# Tuning a nanobody against a fungal nucleotidase

The starting design is a 126-residue nanobody with no well-defined position on its target, a fungal 3'(2'),5'-bisphosphate nucleotidase. All structures and binding effects here are computed, not measured.

Target: MGCPNLPVDAKNQNGEKGCLFITVKGQGAFQRNFSSSIETPISMSDIQSLADASFCESVESGHSNQSDSAKIAQLLGITKAPVRMDSQCKYCSISRGDAEVYLRLPVSASYEEKIWDHASGSLLVAEAGGIVSDVHGKPLDFSKGRTLATNSGVVATHAEIHGKVIEAVQKVLFPEGKL

Starting nanobody: QVQLVESGGGLVQAGGSLRLSCAVSGRTSKNHHMGWFRQAPGKEREFVAGIFTKNDYTYVADSAKGRFTISRDNAKNSVYLQMDSLKPEDTALYYCAANLDNRGGPIYSDSGVDYWGQGTQVTVSS

Folding the sequences together gives this model.
Amino acid sequence: MGCPNLPVDAKNQNGEKGCLFITVKGQGAFQRNFSSSIETPISMSDIQSLADASFCESVESGHSNQSDSAKIAQLLGITKAPVRMDSQCKYCSISRGDAEVYLRLPVSASYEEKIWDHASGSLLVAEAGGIVSDVHGKPLDFSKGRTLATNSGVVATHAEIHGKVIEAVQKVLFPEGKL
Amino acid sequence: QVQLVESGGGLVQAGGSLRLSCAVSGRTSKNHHMGWFRQAPGKEREFVAGIFTKNDYTYVADSAKGRFTISRDNAKNSVYLQMDSLKPEDTALYYCAANLDNRGGPIYSDSGVDYWGQGTQVTVSS
Repeated sequence: MGCPNLPVDAKNQNGEKGCLFITVKGQGAFQRNFSSSIETPISMSDIQSLADASFCESVESGHSNQSDSAKIAQLLGITKAPVRMDSQCKYCSISRGDAEVYLRLPVSASYEEKIWDHASGSLLVAEAGGIVSDVHGKPLDFSKGRTLATNSGVVATHAEIHGKVIEAVQKVLFPEGKL
Repeated sequence: QVQLVESGGGLVQAGGSLRLSCAVSGRTSKNHHMGWFRQAPGKEREFVAGIFTKNDYTYVADSAKGRFTISRDNAKNSVYLQMDSLKPEDTALYYCAANLDNRGGPIYSDSGVDYWGQGTQVTVSS
């Protein structure tokens, strides 16, 4: 996965940009700068609690339901500023530990996520030690043709917090007694 | 509150070998990057070798590939740089470096490093 606008060092946002993220199932997750031959391992951040977590968000306005995402962050007690990047890089940012939560909430009942948007990113997160599921906590099923036809939305997180994030997503999207 | 202390530098003839050591004290995370940089007189500090402590995966700059080996000893909280087939152009001040959390990815340049040692001088005579 190529991220031409992602800083090669997240601690230096004004520095060199352009990273390649590389993974093969069972072999781990790696970063390489476009200008370099050095492949280096990456992994999920070493957080201990939700209070240390950050969301990964788009720099552009108008993607998926941000009101529901804000409610979910509030329920989880997440107050750290989000890490902002374009949508192509969110899986990569999670996988190298820049942020801990990526939500892609369902935007309409008729939209189905395309497999080519998620297959390599979900593998990268898994190989870096994270968890990817739909909003119900169900694994993404890539066997249903061109779309994730049996899944709703996407949730990618640090492994230690995935269960709590799913619980908060469920509470916001499917509140009891609301019709 | 993390300290890195290098040792093992010195004067060696071309073709010789040295082993640099970096003793680590203070708190470290479970998953982090450590490595070695060097700075020759009049040049920018450059990456030499790194190791990811989760699985001991090593990565080495092209200039050192095949000649330098990075390793660590978890029991001694130490990182090593084995330098073989030394050349006069390897003459530099060698710095131990650590990135003590996984945020921001691996160490490639000065800006990715959280902690530096004071350096140990390696001089290779012709």

Numbering runs sequentially along each chain. Every replacement is in the nanobody, mostly or wholly within its binding loops (CDR1, CDR2 and CDR3), and each design is built on the running best and compared with it.

## H to G at position 33, N to W at 102, Y to W at 108

What comes of removing a CDR1 side chain and putting two tryptophans in CDR3? None of the old residues has a reliable contact to give up.

The modelled interaction gets weaker. The nanobody still finds no settled position, so contacts cannot explain why.

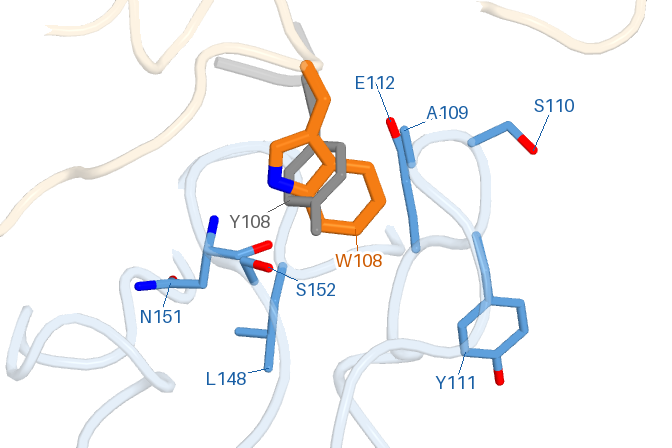
Y to W at position 108 near the target's Y111, E112 and L148, with the old binder overlaid on the new pose (old side chain gray, new orange, target blue). Throughout, dashed lines are the polar contacts of just the one model drawn; the text follows the consensus of the predictions, so the two can differ.

## Y to D at position 108, S to T at 109

How does CDR3 fare with a small acid replacing a ring, and an extra methyl next door? Neither old residue has a known partner.

The modelled interaction gets stronger, and this becomes the running best. A defined pose appears, with D108 against the target's T40 and T109 grazing its N33. A shorter residue at 108 may let the loop settle, though either replacement could be responsible.

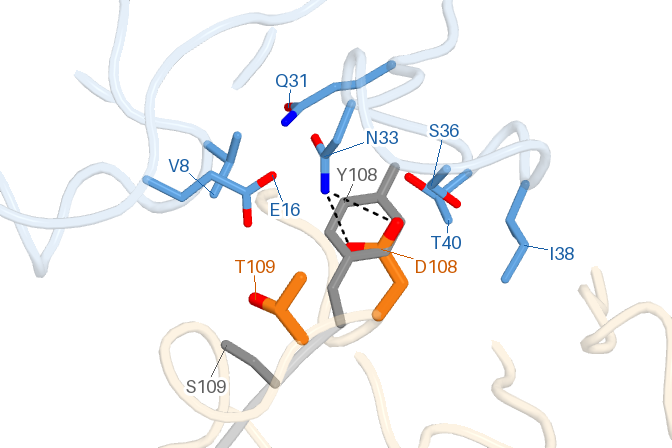
Y to D at position 108 and S to T at 109, near the target's N33, I38 and T40.

## Y to W at position 57, D to R at 108

Is there room for larger residues in CDR2 and CDR3? Y57 lies against the target's F30 and P41, and D108 against its T40.

The pair is predicted to be very damaging, and the pose becomes uncertain. Crowding is plausible at either site, as is a cost from reversing the charge at 108.

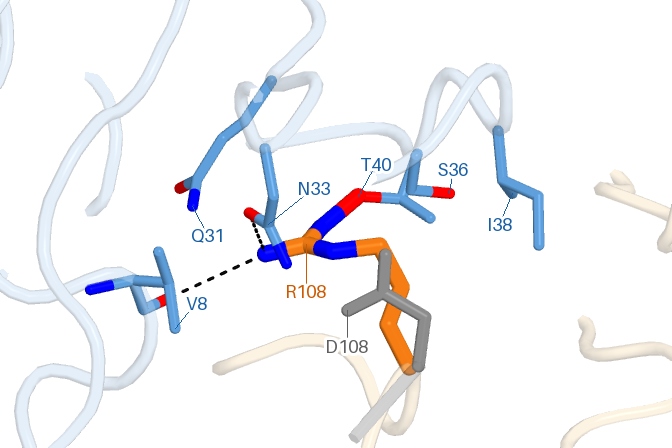
D to R at position 108, near the target's N33, I38 and T40.

## S to Q at position 29, R to T at 103

What happens when a CDR1 residue lengthens and a CDR3 residue shortens? S29 only brushes the target's D46, while R103 hydrogen-bonds to the target backbone at G97 and D98.

The modelled interaction weakens, with no reliable pose. Threonine probably cannot span the distance arginine covers, although position 29 may contribute too.

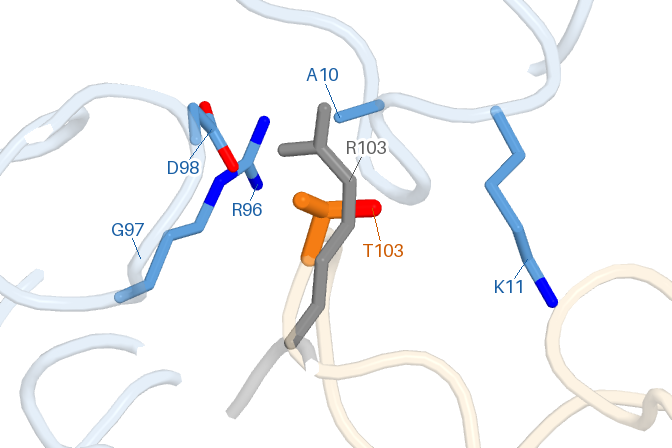
R to T at position 103, near the target's R96, G97 and D98.

## Y to I at position 57, Y to K at 59

Can CDR2 do without these tyrosines? Y57 covers the target's F30 and P41, and Y59 its I38, T40 and P41.

The modelled interaction gets much weaker and the placement is lost. Broad rings likely cover this largely nonpolar patch better than a branched or charged chain.

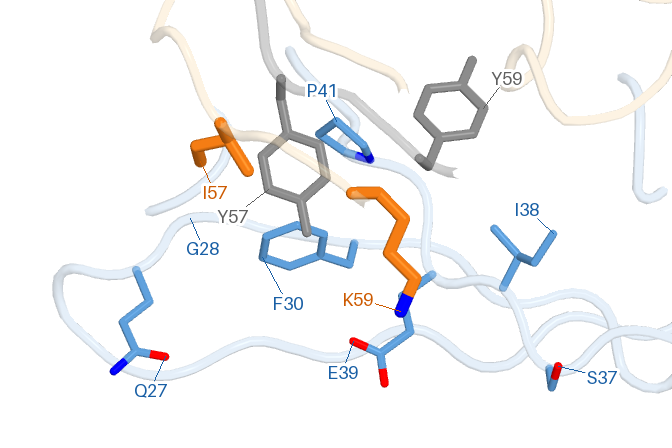
Y to I at position 57 and Y to K at 59, near the target's F30, I38 and P41.

## G to E at position 104, P to M at 106

How does CDR3 respond to longer side chains in place of glycine and proline? G104 shares a backbone hydrogen bond with the target's R96, and P106 rests on the target's Q31 and T40.

The prediction is heavily damaging, leaving no clear pose. Glycine permits unusual backbone angles and proline restricts them, so replacing both may reshape the loop. The added bulk may also be hard to fit.

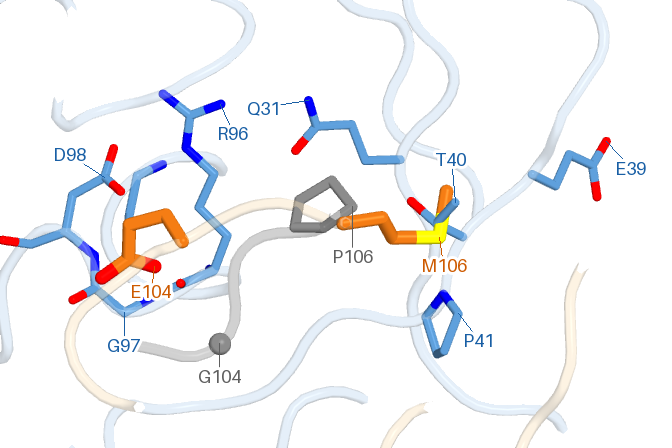
G to E at position 104 and P to M at 106, overlaid on the earlier pose near the target's T40 and R96.

## Y to L at position 59, S to G at 111

What about leucine in CDR2 and glycine in CDR3? Y59 packs against the target's I38, T40 and P41, while S111 skims its D9 and N12.

The modelled interaction becomes far weaker, without a dependable pose. Y59 has more contact to lose, making it the likelier cause: leucine is hydrophobic but lacks a flat face.

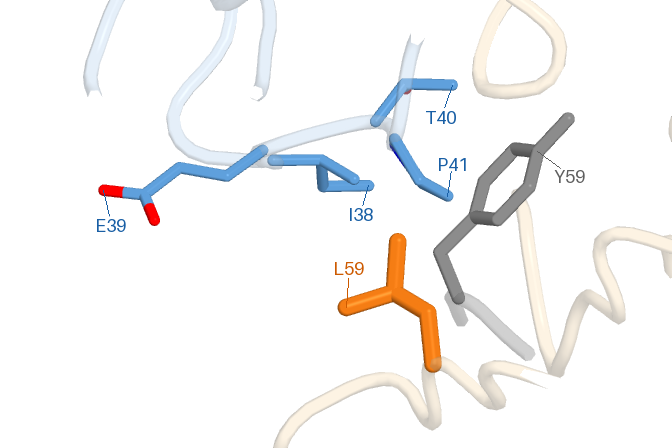
Y to L at position 59, near the target's I38, T40 and P41.

## N to Q at position 31, S to G at 111

And if that glycine comes with a longer amide in CDR1? N31 leans on the target's D46, and S111 lightly touches its D9 and N12.

This combination is predicted to be advantageous and becomes the running best. The nanobody's Q31 keeps the contact with D46 and hydrogen-bonds to the target's S43 and M44 backbone, probably thanks to its extra reach. G111 just grazes the target's D9.

Elsewhere, R103 gains a bond to the target's D52 backbone, while H33, D101 and P106 lose contacts. Neither replacement is isolated, but carrying G111 here strengthens the suspicion against leucine at 59.

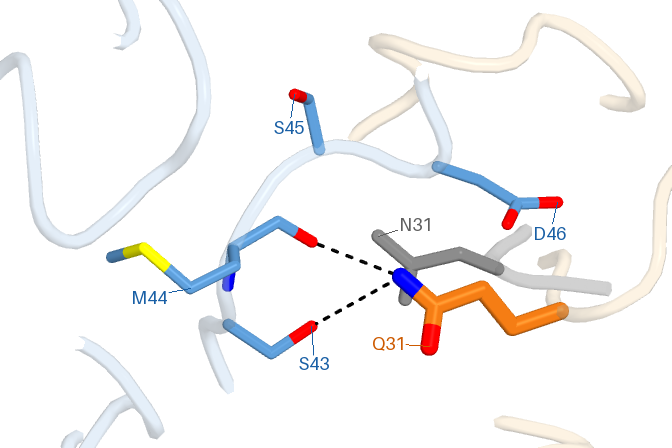
N to Q at position 31, near the target's S43, M44 and D46.

## N to D at position 99, R to N at 103

How does a more negative CDR3 perform? N99 hydrogen-bonds to the target's K11. R103 bonds to the target backbone at D52 and D98 and forms a salt bridge with its E100, but sits near its like-charged K80.

The modelled interaction gets weaker. D99 forms a salt bridge with the target's K11, but N103 makes only glancing contacts. The pose shifts, restoring some earlier contacts while CDR1 loses hydrogen bonds. The new charge pairing apparently cannot make up for arginine's network.

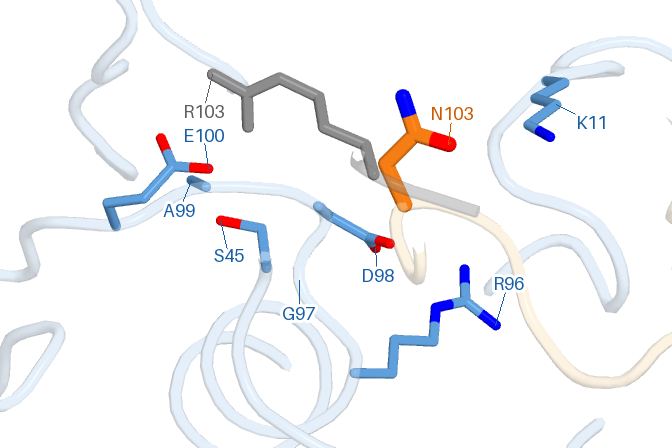
R to N at position 103, near the target's G97, D98 and E100.

## Y to L at position 59, N to Y at 102, P to W at 106

Can CDR2 give up a ring while CDR3 gains two? Y59 covers the target's I38, T40 and P41. N102 touches the target's D46 and bonds to it backbone to backbone, and P106 rests on its T40.

The set is predicted to be severely damaging, and no clear pose survives. Leucine at 59 is again a suspect and tryptophan may crowd position 106, so this says little about Y102.

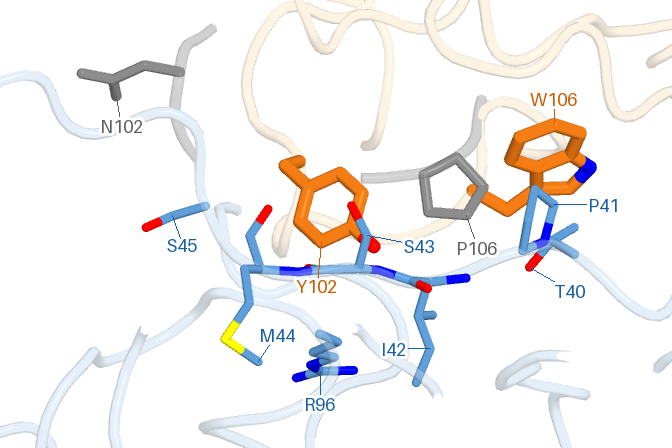
N to Y at position 102 and P to W at 106, overlaid on the earlier pose near the target's T40, S43 and M44.

## P to T at position 106, D to S at 108

What do small hydroxyl side chains do here? Both old CDR3 residues touch the target's T40.

They are predicted to be tolerated, with essentially no change, so the running best stays. T106 keeps the contact with T40, and S108 hydrogen-bonds to the target's N33. In CDR1, H33 gains a hydrogen bond while K30 and Q31 lose contacts, so gains and losses may cancel. Neither the proline nor the acid seems essential.

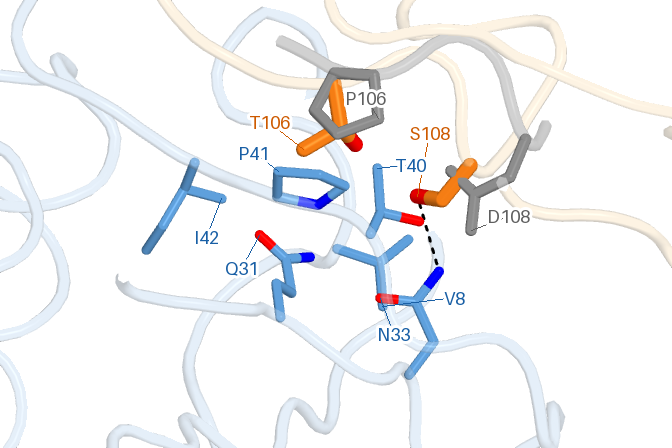
P to T at position 106 and D to S at 108, near the target's N33 and T40.

## Y to S at position 59, R to E at 103, G to R at 111

What follows from shrinking a CDR2 ring and rearranging CDR3's charges? Y59 lies on the target's I38, T40 and P41, R103 engages its D52, D98 and E100, and G111 brushes its D9.

The modelled interaction weakens sharply and the pose is unresolved. Serine offers little packing surface, and E103 would bring negative charge toward the target's acids. Arginine at 111 may add to the cost.

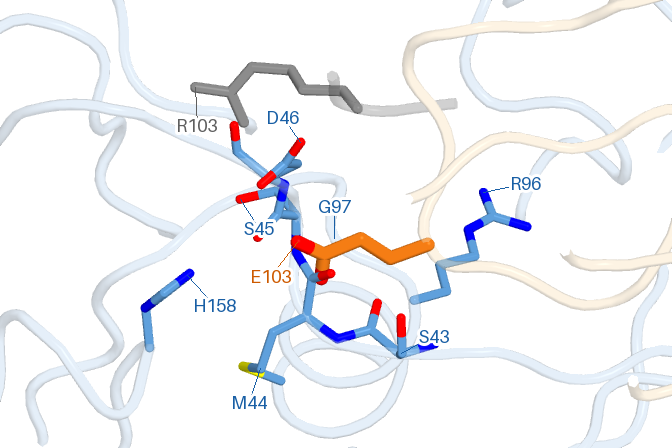
R to E at position 103, overlaid on the earlier pose near the target's D46, R96 and G97.

## K to R at position 30, N to Y at 102, P to S at 106

How do larger residues at 30 and 102 combine with serine at 106? K30 in CDR1 and N102 in CDR3 both use their backbones to bond to the target's D46, and P106 touches its T40.

The modelled interaction strengthens, giving a new running best. R30 keeps its backbone bond and adds packing and a salt bridge with the target's D46. Y102 also keeps its bond, spreads over the target's I47 and D52, and hydrogen-bonds to the D52 backbone. S106 adds a hydrogen bond to the target's T40.

Farther along CDR3, T109 and G112 gain bonds to the target's D9 and K11, respectively, and R103 no longer sits close to its K80. All three replacements extend existing contacts, so the benefit may be shared.

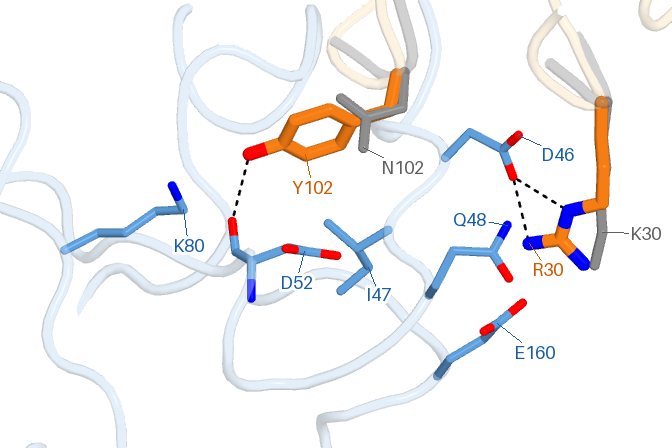
K to R at position 30 and N to Y at 102, near the target's D46, I47 and D52.

## Y to W at position 57, G to S at 112

Does the interface accommodate modest growth in CDR2 and CDR3? Y57 packs against the target's F30 and P41, and the G112 backbone bonds to its D9 and K11.

The modelled interaction gets much weaker. W57 keeps the same partners, but S112 merely grazes its own, and K54, S106 and T109 lose hydrogen bonds. Glycine may be what lets CDR3 approach so closely, though tryptophan could also displace the nanobody.

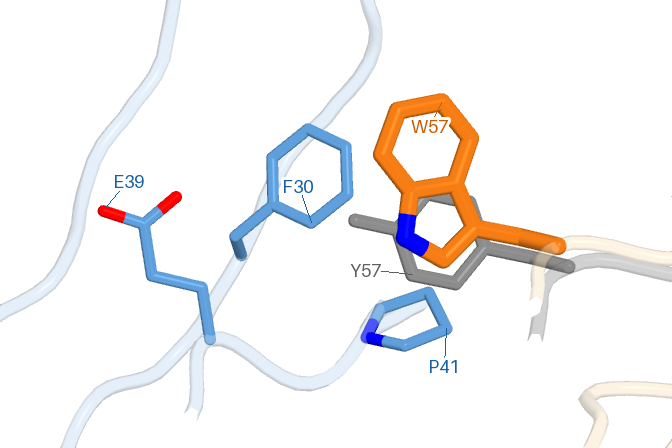
Y to W at position 57, near the target's F30, E39 and P41.

## R to H at position 30, F to L at 52, S to H at 106

What does a replacement in each loop do? R30 forms a salt bridge with the target's D46, F52 lies on its P41 and S43, and S106 hydrogen-bonds to its T40.

The trio is predicted to be strongly damaging. H30 hydrogen-bonds to D46 without the salt bridge, and L52 keeps only P41. H106 touches the target's Q31 and T40 but loses the hydrogen bond. H33, K54 and N99 lose contacts too, suggesting a general loosening.

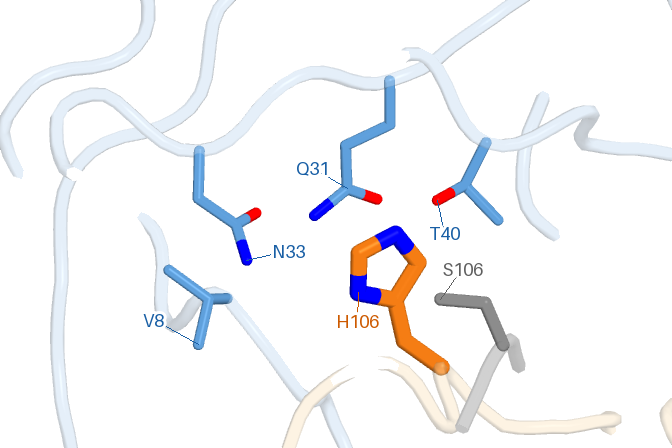
S to H at position 106, near the target's Q31, N33 and T40.

## What this target wants

The best design is the one that introduces R30, Y102 and S106, carrying forward Q31, D108, T109 and G111. Its predicted interaction is far stronger than the starting design's, with moderate confidence in the interface.

Best nanobody: QVQLVESGGGLVQAGGSLRLSCAVSGRTSRQHHMGWFRQAPGKEREFVAGIFTKNDYTYVADSAKGRFTISRDNAKNSVYLQMDSLKPEDTALYYCAANLDYRGGSIDTDGGVDYWGQGTQVTVSS

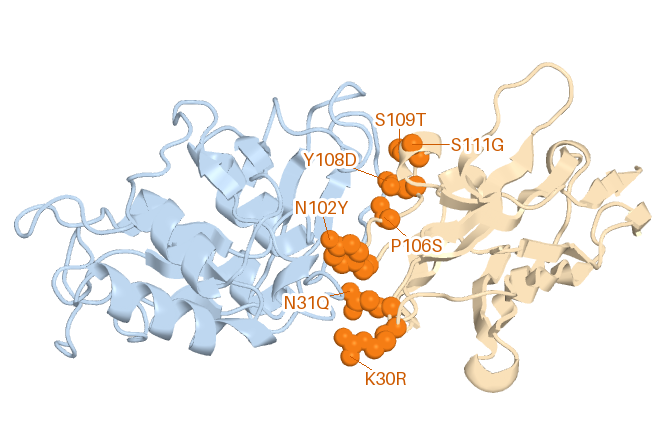
The final complex, with the target pale blue, the nanobody pale orange and side chains that differ from the start as orange spheres.

The predictions favor aromatic nanobody residues over the target's F30, I38 and P41: F52, Y57 and Y59, supported by framework F47. Around the target's M44, D46 and D52, they favor long polar side chains and a ring, supplied by R30, Q31 and Y102. At 103 they favor arginine, which reaches the target's E100 and nearby backbone.

Beside the target's T40, small residues suit positions 106 and 108. Along its D9, K11 and N12, the favored design uses glycine backbones at 111 and 112, hydrogen bonds from N99 and T109, and a salt bridge from D114.

The predictions argue against removing the CDR2 rings, enlarging 57 to tryptophan, shortening or reversing the charge of R103, and adding bulk at 104, 106, 108 or 112. Because every design changes several residues together, these preferences remain inferences.